The target was a DUF756 domain-containing protein from Streptomyces, and the sequence used may represent just one domain of it.

Target sequence: MTDADGGSVARMRVTNRGTDSLELILEPYGSDHWLRPRETFVVVAYGFGDADPFEVEHEPAVVTVHLGGHGHVTDVRGDGVACAHGRPETCEETPV

Starting minibinder, 85 residues: SEEEERRRRELEELKKRFLRLMEVYRRMASPEEREKIDKAKNTAEFYLDENGIIVIRLDPGVEVPPNVLLMYYLMAIKYNAKLIV

A model of the two together, with the target as the first chain:
């Protein structure tokens, strides 16, 4: 996929093949996204020029995607994903 | 004061995040853009003003790549800081 001759668009699919929610952090925005088991999100990057479109850092329950330019996360249909989607209860609500 | 101490902790957190993100940008950048990123990193200033507001001051003589400028705006929003370009 390309925009007009002003730059390239890059897409990267991220699929959670585990049994627990997987956190996906999109930098530099700091936004959280949560994949349920078996879910796939698409990270869309643009405006990266000559830079790499993505750098991916993996930890046991977290994937951090750094963008070389701008971008966002969608589901496979291209729709936005709410911040609370798939968030584990232990992260969202802490018993007092 | 407790409020000033909290603001100072926020400033230190902002500085740490800034350095972390600039290192990533440097790795992702083309060789030609790395000098611009290094210069932007080395000339940006972070401090508390007389009212306890976090200030991010950029050197007006230093070119800031668009993705780095976006990062400054996002940090200013997150920390309710002044951005001086």
């Amino acid at each position: 996929m390309t925009d007009a001759d002003g730059g390239s668009v890059a897409r990267m699919r991220v699929t959670n093949r585990g049994t627990d929610s997987l956190e996906l952090i999109l930098e530099p925005y700091g936004s959280d996204h949560w994949l349920r088991p078996r879910e796939t999100f698409v990270v869309v990057a643009y405006g990266f020029g000559d830079a790499d479109p993505f750098e991916v850092e993996h930890e046991p329950a977290v994937v951090t995607v750094h963008l070389g330019g701008h971008g966002h996360v969608t589901d496979v249909r291209g729709d936005g994903v709410a911040c609370a989607h798939g968030r584990p209860e232990t992260c969202e609500e802490t018993p007092v | 004061s407790e409020e000033e101490e909290r603001r100072r902790r926020e400033l230190e957190e902002l500085k740490k995040r800034f350095l972390r993100l600039m290192e990533v940008y440097r790795r992702m950048a083309s060789p030609e853009e790395r000098e611009k990123i290094d210069k932007a990193k080395n000339t940006a200033e972070f401090y508390l003003d007389e009212n306890g507001i976090i200030v991010i001051r950029l050197d007006p003589g230093v070119e800031v790549p668009p993705n780095v400028l976006l990062m400054y705006y996002l940090m200013a929003i997150k920390y309710n800081a002044k951005l001086i370009v």

The site on the target combined strand residues (Glu27, Phe54, Glu55, Glu57, His66, Leu67 and His70) with loops that included Pro28, Tyr29, Asp50 to Pro53, Gly68 and Gly69. It offered acidic side chains, rings to pack against and backbone groups for hydrogen bonding. All structures and outcomes here were computed, with a predicted interface score rather than an experiment deciding each comparison.

The starting binder served as the first reference. On its helix 1, Arg17 formed a salt bridge with target Glu27, Arg27 paired with target Glu55 and Glu57, and Leu21, Val24 and Met28 made packing contacts. On helix 3, Asn67 hydrogen-bonded to the backbone of target Gly68, while Leu70 and Leu74 both lay against target Tyr29.

Design 1, Glu33Asp in helix 2, was predicted to strengthen binding. Neither acid kept a contact with the target. Elsewhere, binder Asn67 moved its hydrogen bond from the backbone of target Gly68 to that of Leu67, binder Arg17 lost its bond to the target Pro28 backbone, and binder Met28 drew away from target Gly68. These shifts did not clearly explain the gain. The design became the reference.

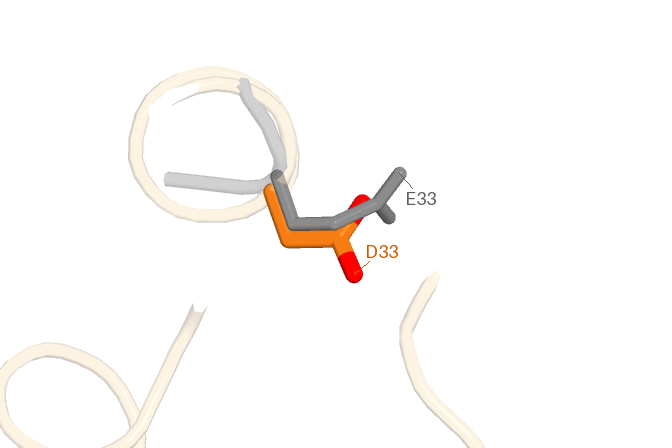
Glu33Asp, with the old side chain in gray and the new in orange; target residues, blue in the close-ups, are too distant to appear here. Each close-up shows one of several predicted models, with close polar atoms joined by dashes; the discussion ignores those that don't recur across predictions.

Design 2 carried Tyr25Val in helix 1 and ranked far lower. The tyrosine had rested against target His66, and with valine the binder could not be placed reliably. A short, branched side chain probably lacked the ring's reach, and valine also suits helices poorly. Tyr25 was retained.

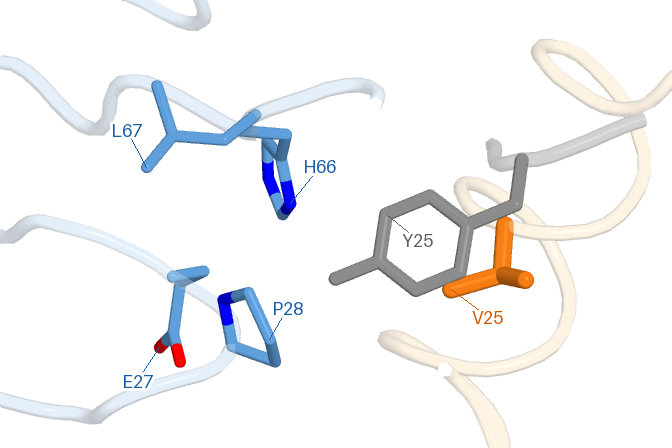
Tyr25Val beside target Glu27, Pro28, His66 and Leu67.

With Ile53Arg in strand 2, design 3 improved predicted binding. The change replaced a hydrophobic side chain with a positive one, but neither engaged the target consistently. Extra positive charge may have complemented the acidic site from a distance, although no contact demonstrated this. Arg53 was carried forward.

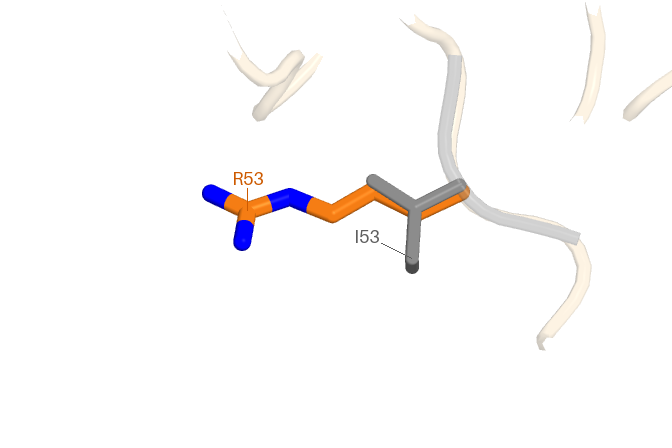
Ile53Arg, with no target residue near enough to be drawn.

Design 4 made the loop change Ala29Gly, which was predicted to weaken binding greatly. Alanine and glycine both only grazed target Ala51, so the contacts did not account for the loss. Glycine allows more backbone freedom and may have loosened the segment immediately after binder Met28. The reference stood.

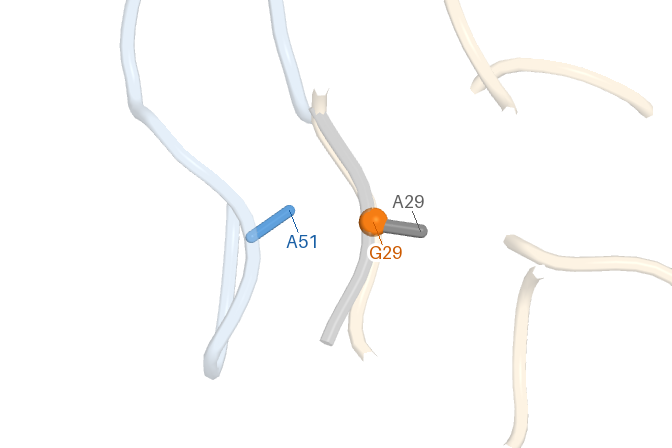
Ala29Gly next to target Ala51.

Ile77Glu in helix 3, design 5, was superior by the score and became the reference. Neither residue had a lasting target contact, which left the gain unexplained. Because this change added negative charge, it argued against a simple rule that a more positive binder suited this target.

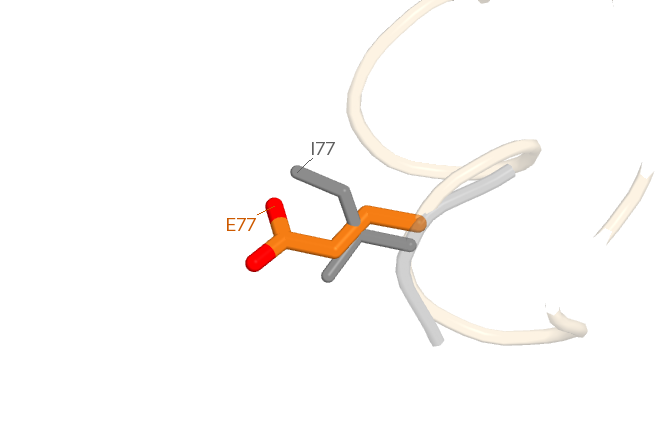
Ile77Glu, with no target residue within drawing range.

Design 6 combined Glu4Leu/Leu70Ile/Leu74Val and was predicted to boost binding. Position 4, in helix 1, stayed out of the interface. On helix 3, Ile70 kept the leucine's contacts with target Pro28, Tyr29 and His70, whereas the smaller Val74 held target Tyr29 but no longer reached Pro28. New packing appeared between binder Arg27 and target Glu55, binder Pro66 and target His70, and binder Asn67 and target Pro28. The hydrogen bond from binder Arg17 to the target Pro28 backbone, which had returned in the meantime, was lost again. Helix 3 may have settled more closely, but no single change could be credited. All three entered the reference.

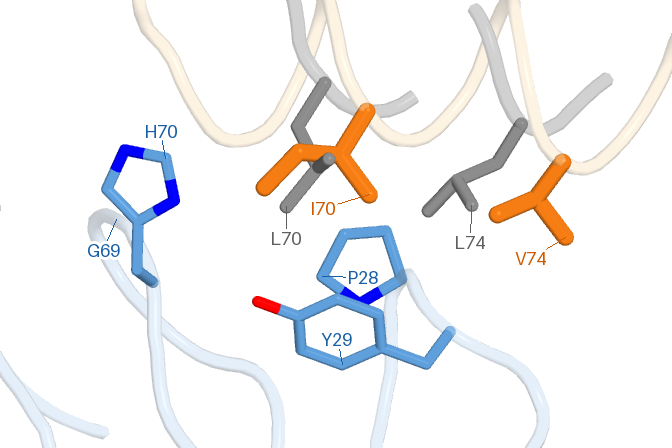
Leu70Ile and Leu74Val with target Pro28, Tyr29, Gly69 and His70.

In design 7, Glu13Asp in helix 1 left predicted binding essentially unchanged. The charge was conserved and neither side chain held on to the target, consistent with a position outside the interface. The change was not adopted.

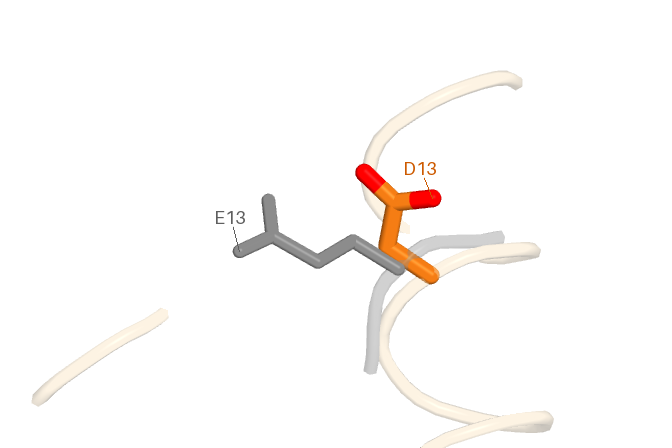
Glu13Asp, too far from the target for any of its residues to be shown.

Design 8, Asn67Ser in helix 3, reduced predicted binding. In the reference, the asparagine fitted against target Pro28, Gly68 and Gly69 and hydrogen-bonded to the backbones of both Leu67 and Gly68. Serine kept only the Pro28 contact, and binder Arg27 also lost its packing against target Glu55. The short hydroxyl side chain apparently could not reach the backbone groups available to the amide, so Asn67 stayed.

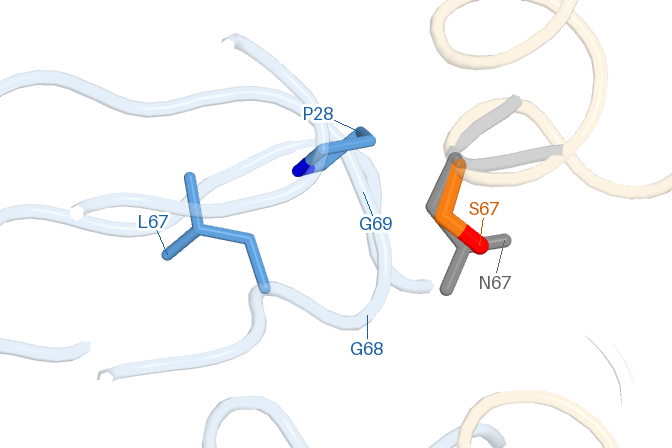
Asn67Ser among target Pro28, Leu67, Gly68 and Gly69.

Design 9 introduced Met28Asn in helix 1 and was markedly inferior by the score. Methionine had nestled among target Asp52, Phe54, Glu55, His66 and Leu67. Asparagine preserved the main-chain hydrogen bond with Asp52 and still touched Asp52 and Glu55, even adding a hydrogen bond to the latter, but it lost Phe54, His66 and Leu67. Binder Arg20 gained a salt bridge with target Glu57, while binder Arg27 stopped packing against target Glu55. The new polar contacts seemed a poor exchange for a long, nonpolar side chain, and Met28 was kept.

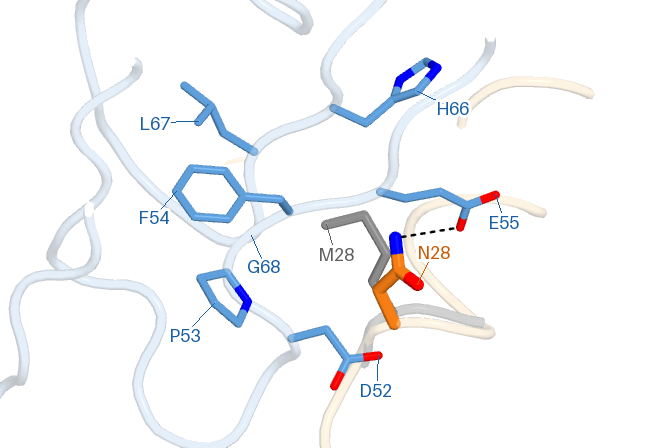
Met28Asn with target Asp52, Pro53, Phe54, Glu55, His66, Leu67 and Gly68.

Arg17Asp in helix 1, design 10, was predicted to diminish binding sharply. Arginine had formed a salt bridge with target Glu27, and the variant had no dependable binding position. Placing a short acid opposite that glutamate plausibly turned attraction into repulsion. The change was dropped.

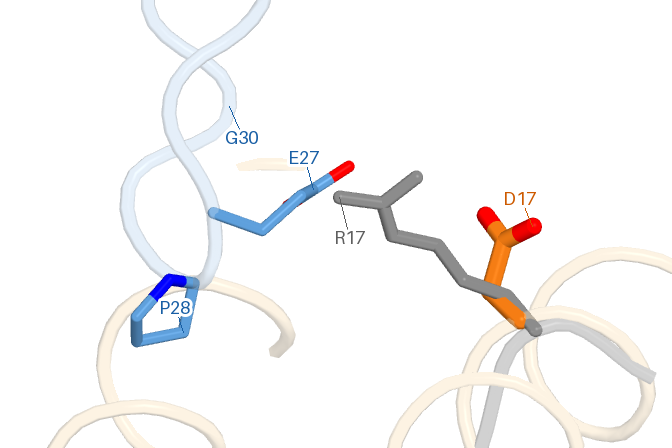
Arg17Asp, overlaid on the reference pose, near target Glu27, Pro28 and Gly30.

Design 11, Tyr25Asp/Met28Tyr/Ser30Ala, ranked far below the reference. On helix 1, Tyr25 had contacted target Pro28 and His66, and Met28 had occupied the patch around target Phe54 and Leu67. Ser30, in the following loop, had touched target Asp50. The new complex was too uncertain for contacts to be assigned. Lost packing at binder positions 25 and 28 would fit designs 2 and 9, but these particular changes were not separated, and none was kept.

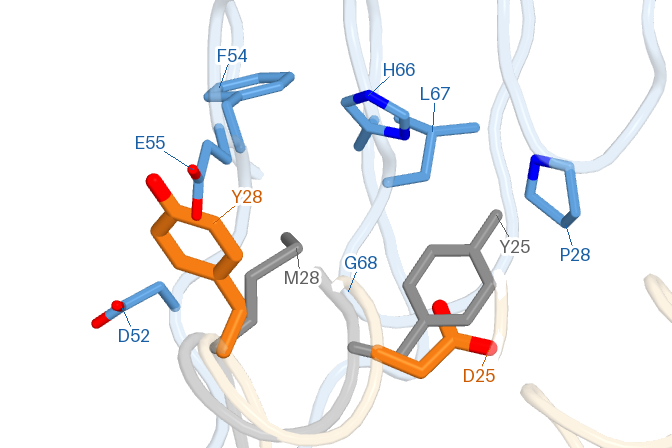
Met28Tyr and Tyr25Asp, overlaid on the reference pose, with target Pro28, Asp52, Phe54, Glu55, His66, Leu67 and Gly68.

For design 12, Arg17Lys/Arg27Gln/Asn67Gly, predicted binding was greatly reduced. Lys17 maintained the salt bridge with target Glu27. Neutral Gln27 gave up the bridges to target Glu55 and Glu57 and merely brushed Asp52. Gly67 lost the hydrogen bonds to the target backbone, keeping faint contact with Pro28 and Gly68, and binder Pro66 parted from target His70. The losses at binder positions 27 and 67 were the likelier causes, though their shares remained unknown. The reference was retained.

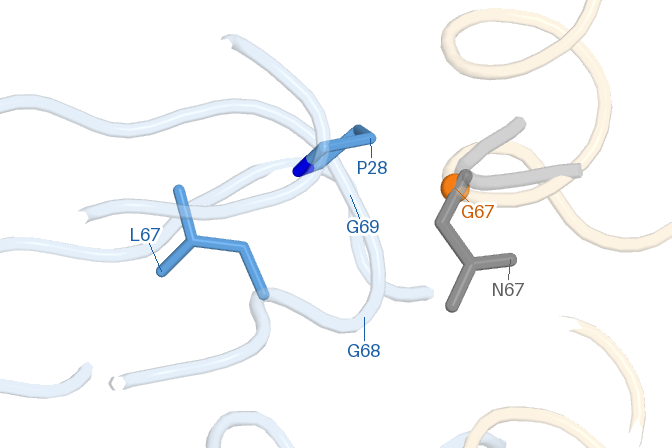
Asn67Gly facing target Pro28, Leu67, Gly68 and Gly69.

Design 13 carried Asn67Thr and ranked lower. Threonine hydrogen-bonded to the target Leu67 backbone and lay against Gly68, but lacked the bond to Gly68 and the packing with Pro28 and Gly69. Binder Arg27 and Pro66 also lost their packing against target Glu55 and His70, respectively. As with serine, a hydroxyl appeared to replace only part of what the amide did, and the change was set aside.

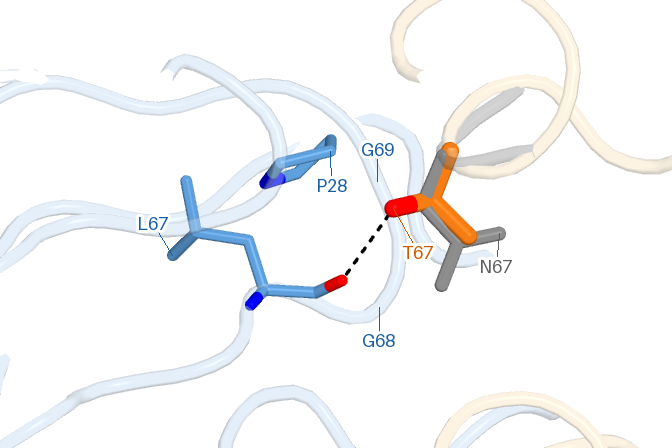
Asn67Thr alongside target Pro28, Leu67, Gly68 and Gly69.

With Val74Trp in helix 3, design 14 was predicted to weaken binding severely. Valine had touched only target Tyr29, while tryptophan reached Pro28 as well, so the contacts alone did not explain the drop. Leucine had reached both residues in earlier references, suggesting that the difficulty lay in the indole's bulk, which may have disturbed the seating of the helix. Val74 remained.

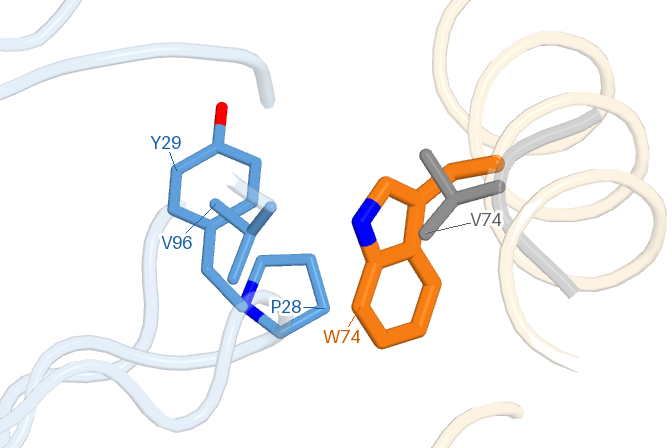
Val74Trp, with the reference binder overlaid on the new pose, near target Pro28, Tyr29 and Val96.

Design 15, Arg17Glu/Val24Ala/Asn67Tyr, was far inferior by the score. No trustworthy arrangement of the complex emerged. The changes reversed the charge facing target Glu27, trimmed a side chain that had lain against target Glu55 and His66, and put a large ring where the amide had bonded to the target backbone. Any of them could have contributed, and all were discarded.

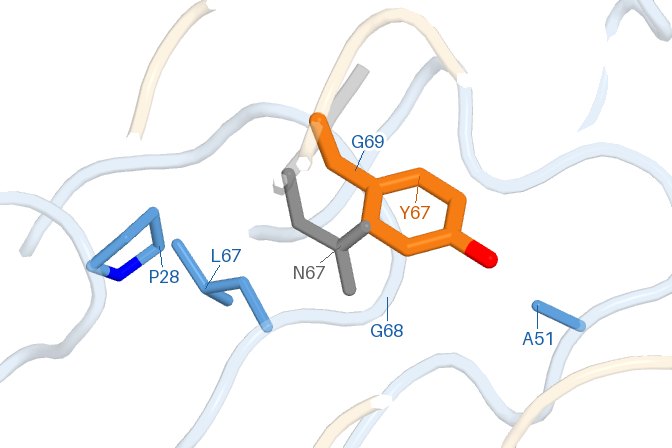
Asn67Tyr, overlaid on the reference pose, with target Pro28, Ala51, Leu67, Gly68 and Gly69.

In design 16, Arg17Phe ranked far lower and was not adopted. Phenylalanine could not replace the salt bridge with target Glu27, and the binder's placement became uncertain. Together with Arg17Asp, this suggested that the position needed a long, positive side chain, and that simply avoiding an acid was insufficient.

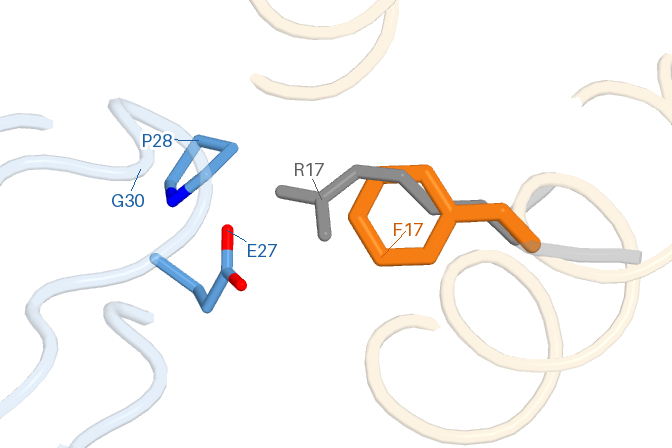
Arg17Phe, overlaid on the reference pose, beside target Glu27, Pro28 and Gly30.

The best overall was design 6, which carried Glu4Leu/Glu33Asp/Ile53Arg/Leu70Ile/Leu74Val/Ile77Glu relative to the start. It ranked far above the starting binder, and its interface was predicted with confidence.

Final sequence: SEELERRRRELEELKKRFLRLMEVYRRMASPEDREKIDKAKNTAEFYLDENGRIVIRLDPGVEVPPNVLIMYYVMAEKYNAKLIV

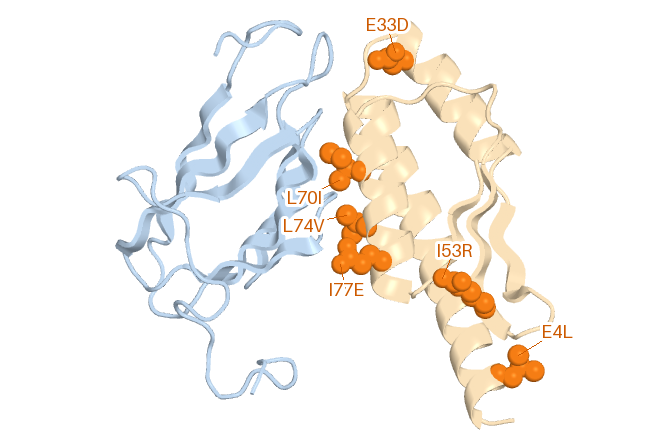
The final complex, with the target in pale blue, the binder in pale orange and side chains that differ from the start as orange spheres.

Taken together, the predictions favored a binder that met this target with charge pairing and nonpolar packing from helix 1. That meant a positive residue at position 17 for target Glu27, a long hydrophobic Met28 for target Phe54, His66 and Leu67, and the ring of Tyr25 for target Pro28 and His66. Binder Arg27, paired with target Glu55 and Glu57, and binder Val24 belonged to the same face, although neither was changed alone. On helix 3, the predictions favored the Asn67 amide for the target Leu67 and Gly68 backbones, with modest aliphatic residues at positions 70 and 74 around target Tyr29. Binder Asp33, Arg53 and Glu77 each improved predicted binding without a steady contact. The binder choices they disfavored were an acid or aromatic at 17, valine at 25, a short polar residue at 28, glycine at 29, small hydroxyl side chains at 67 and a bulky ring at 74.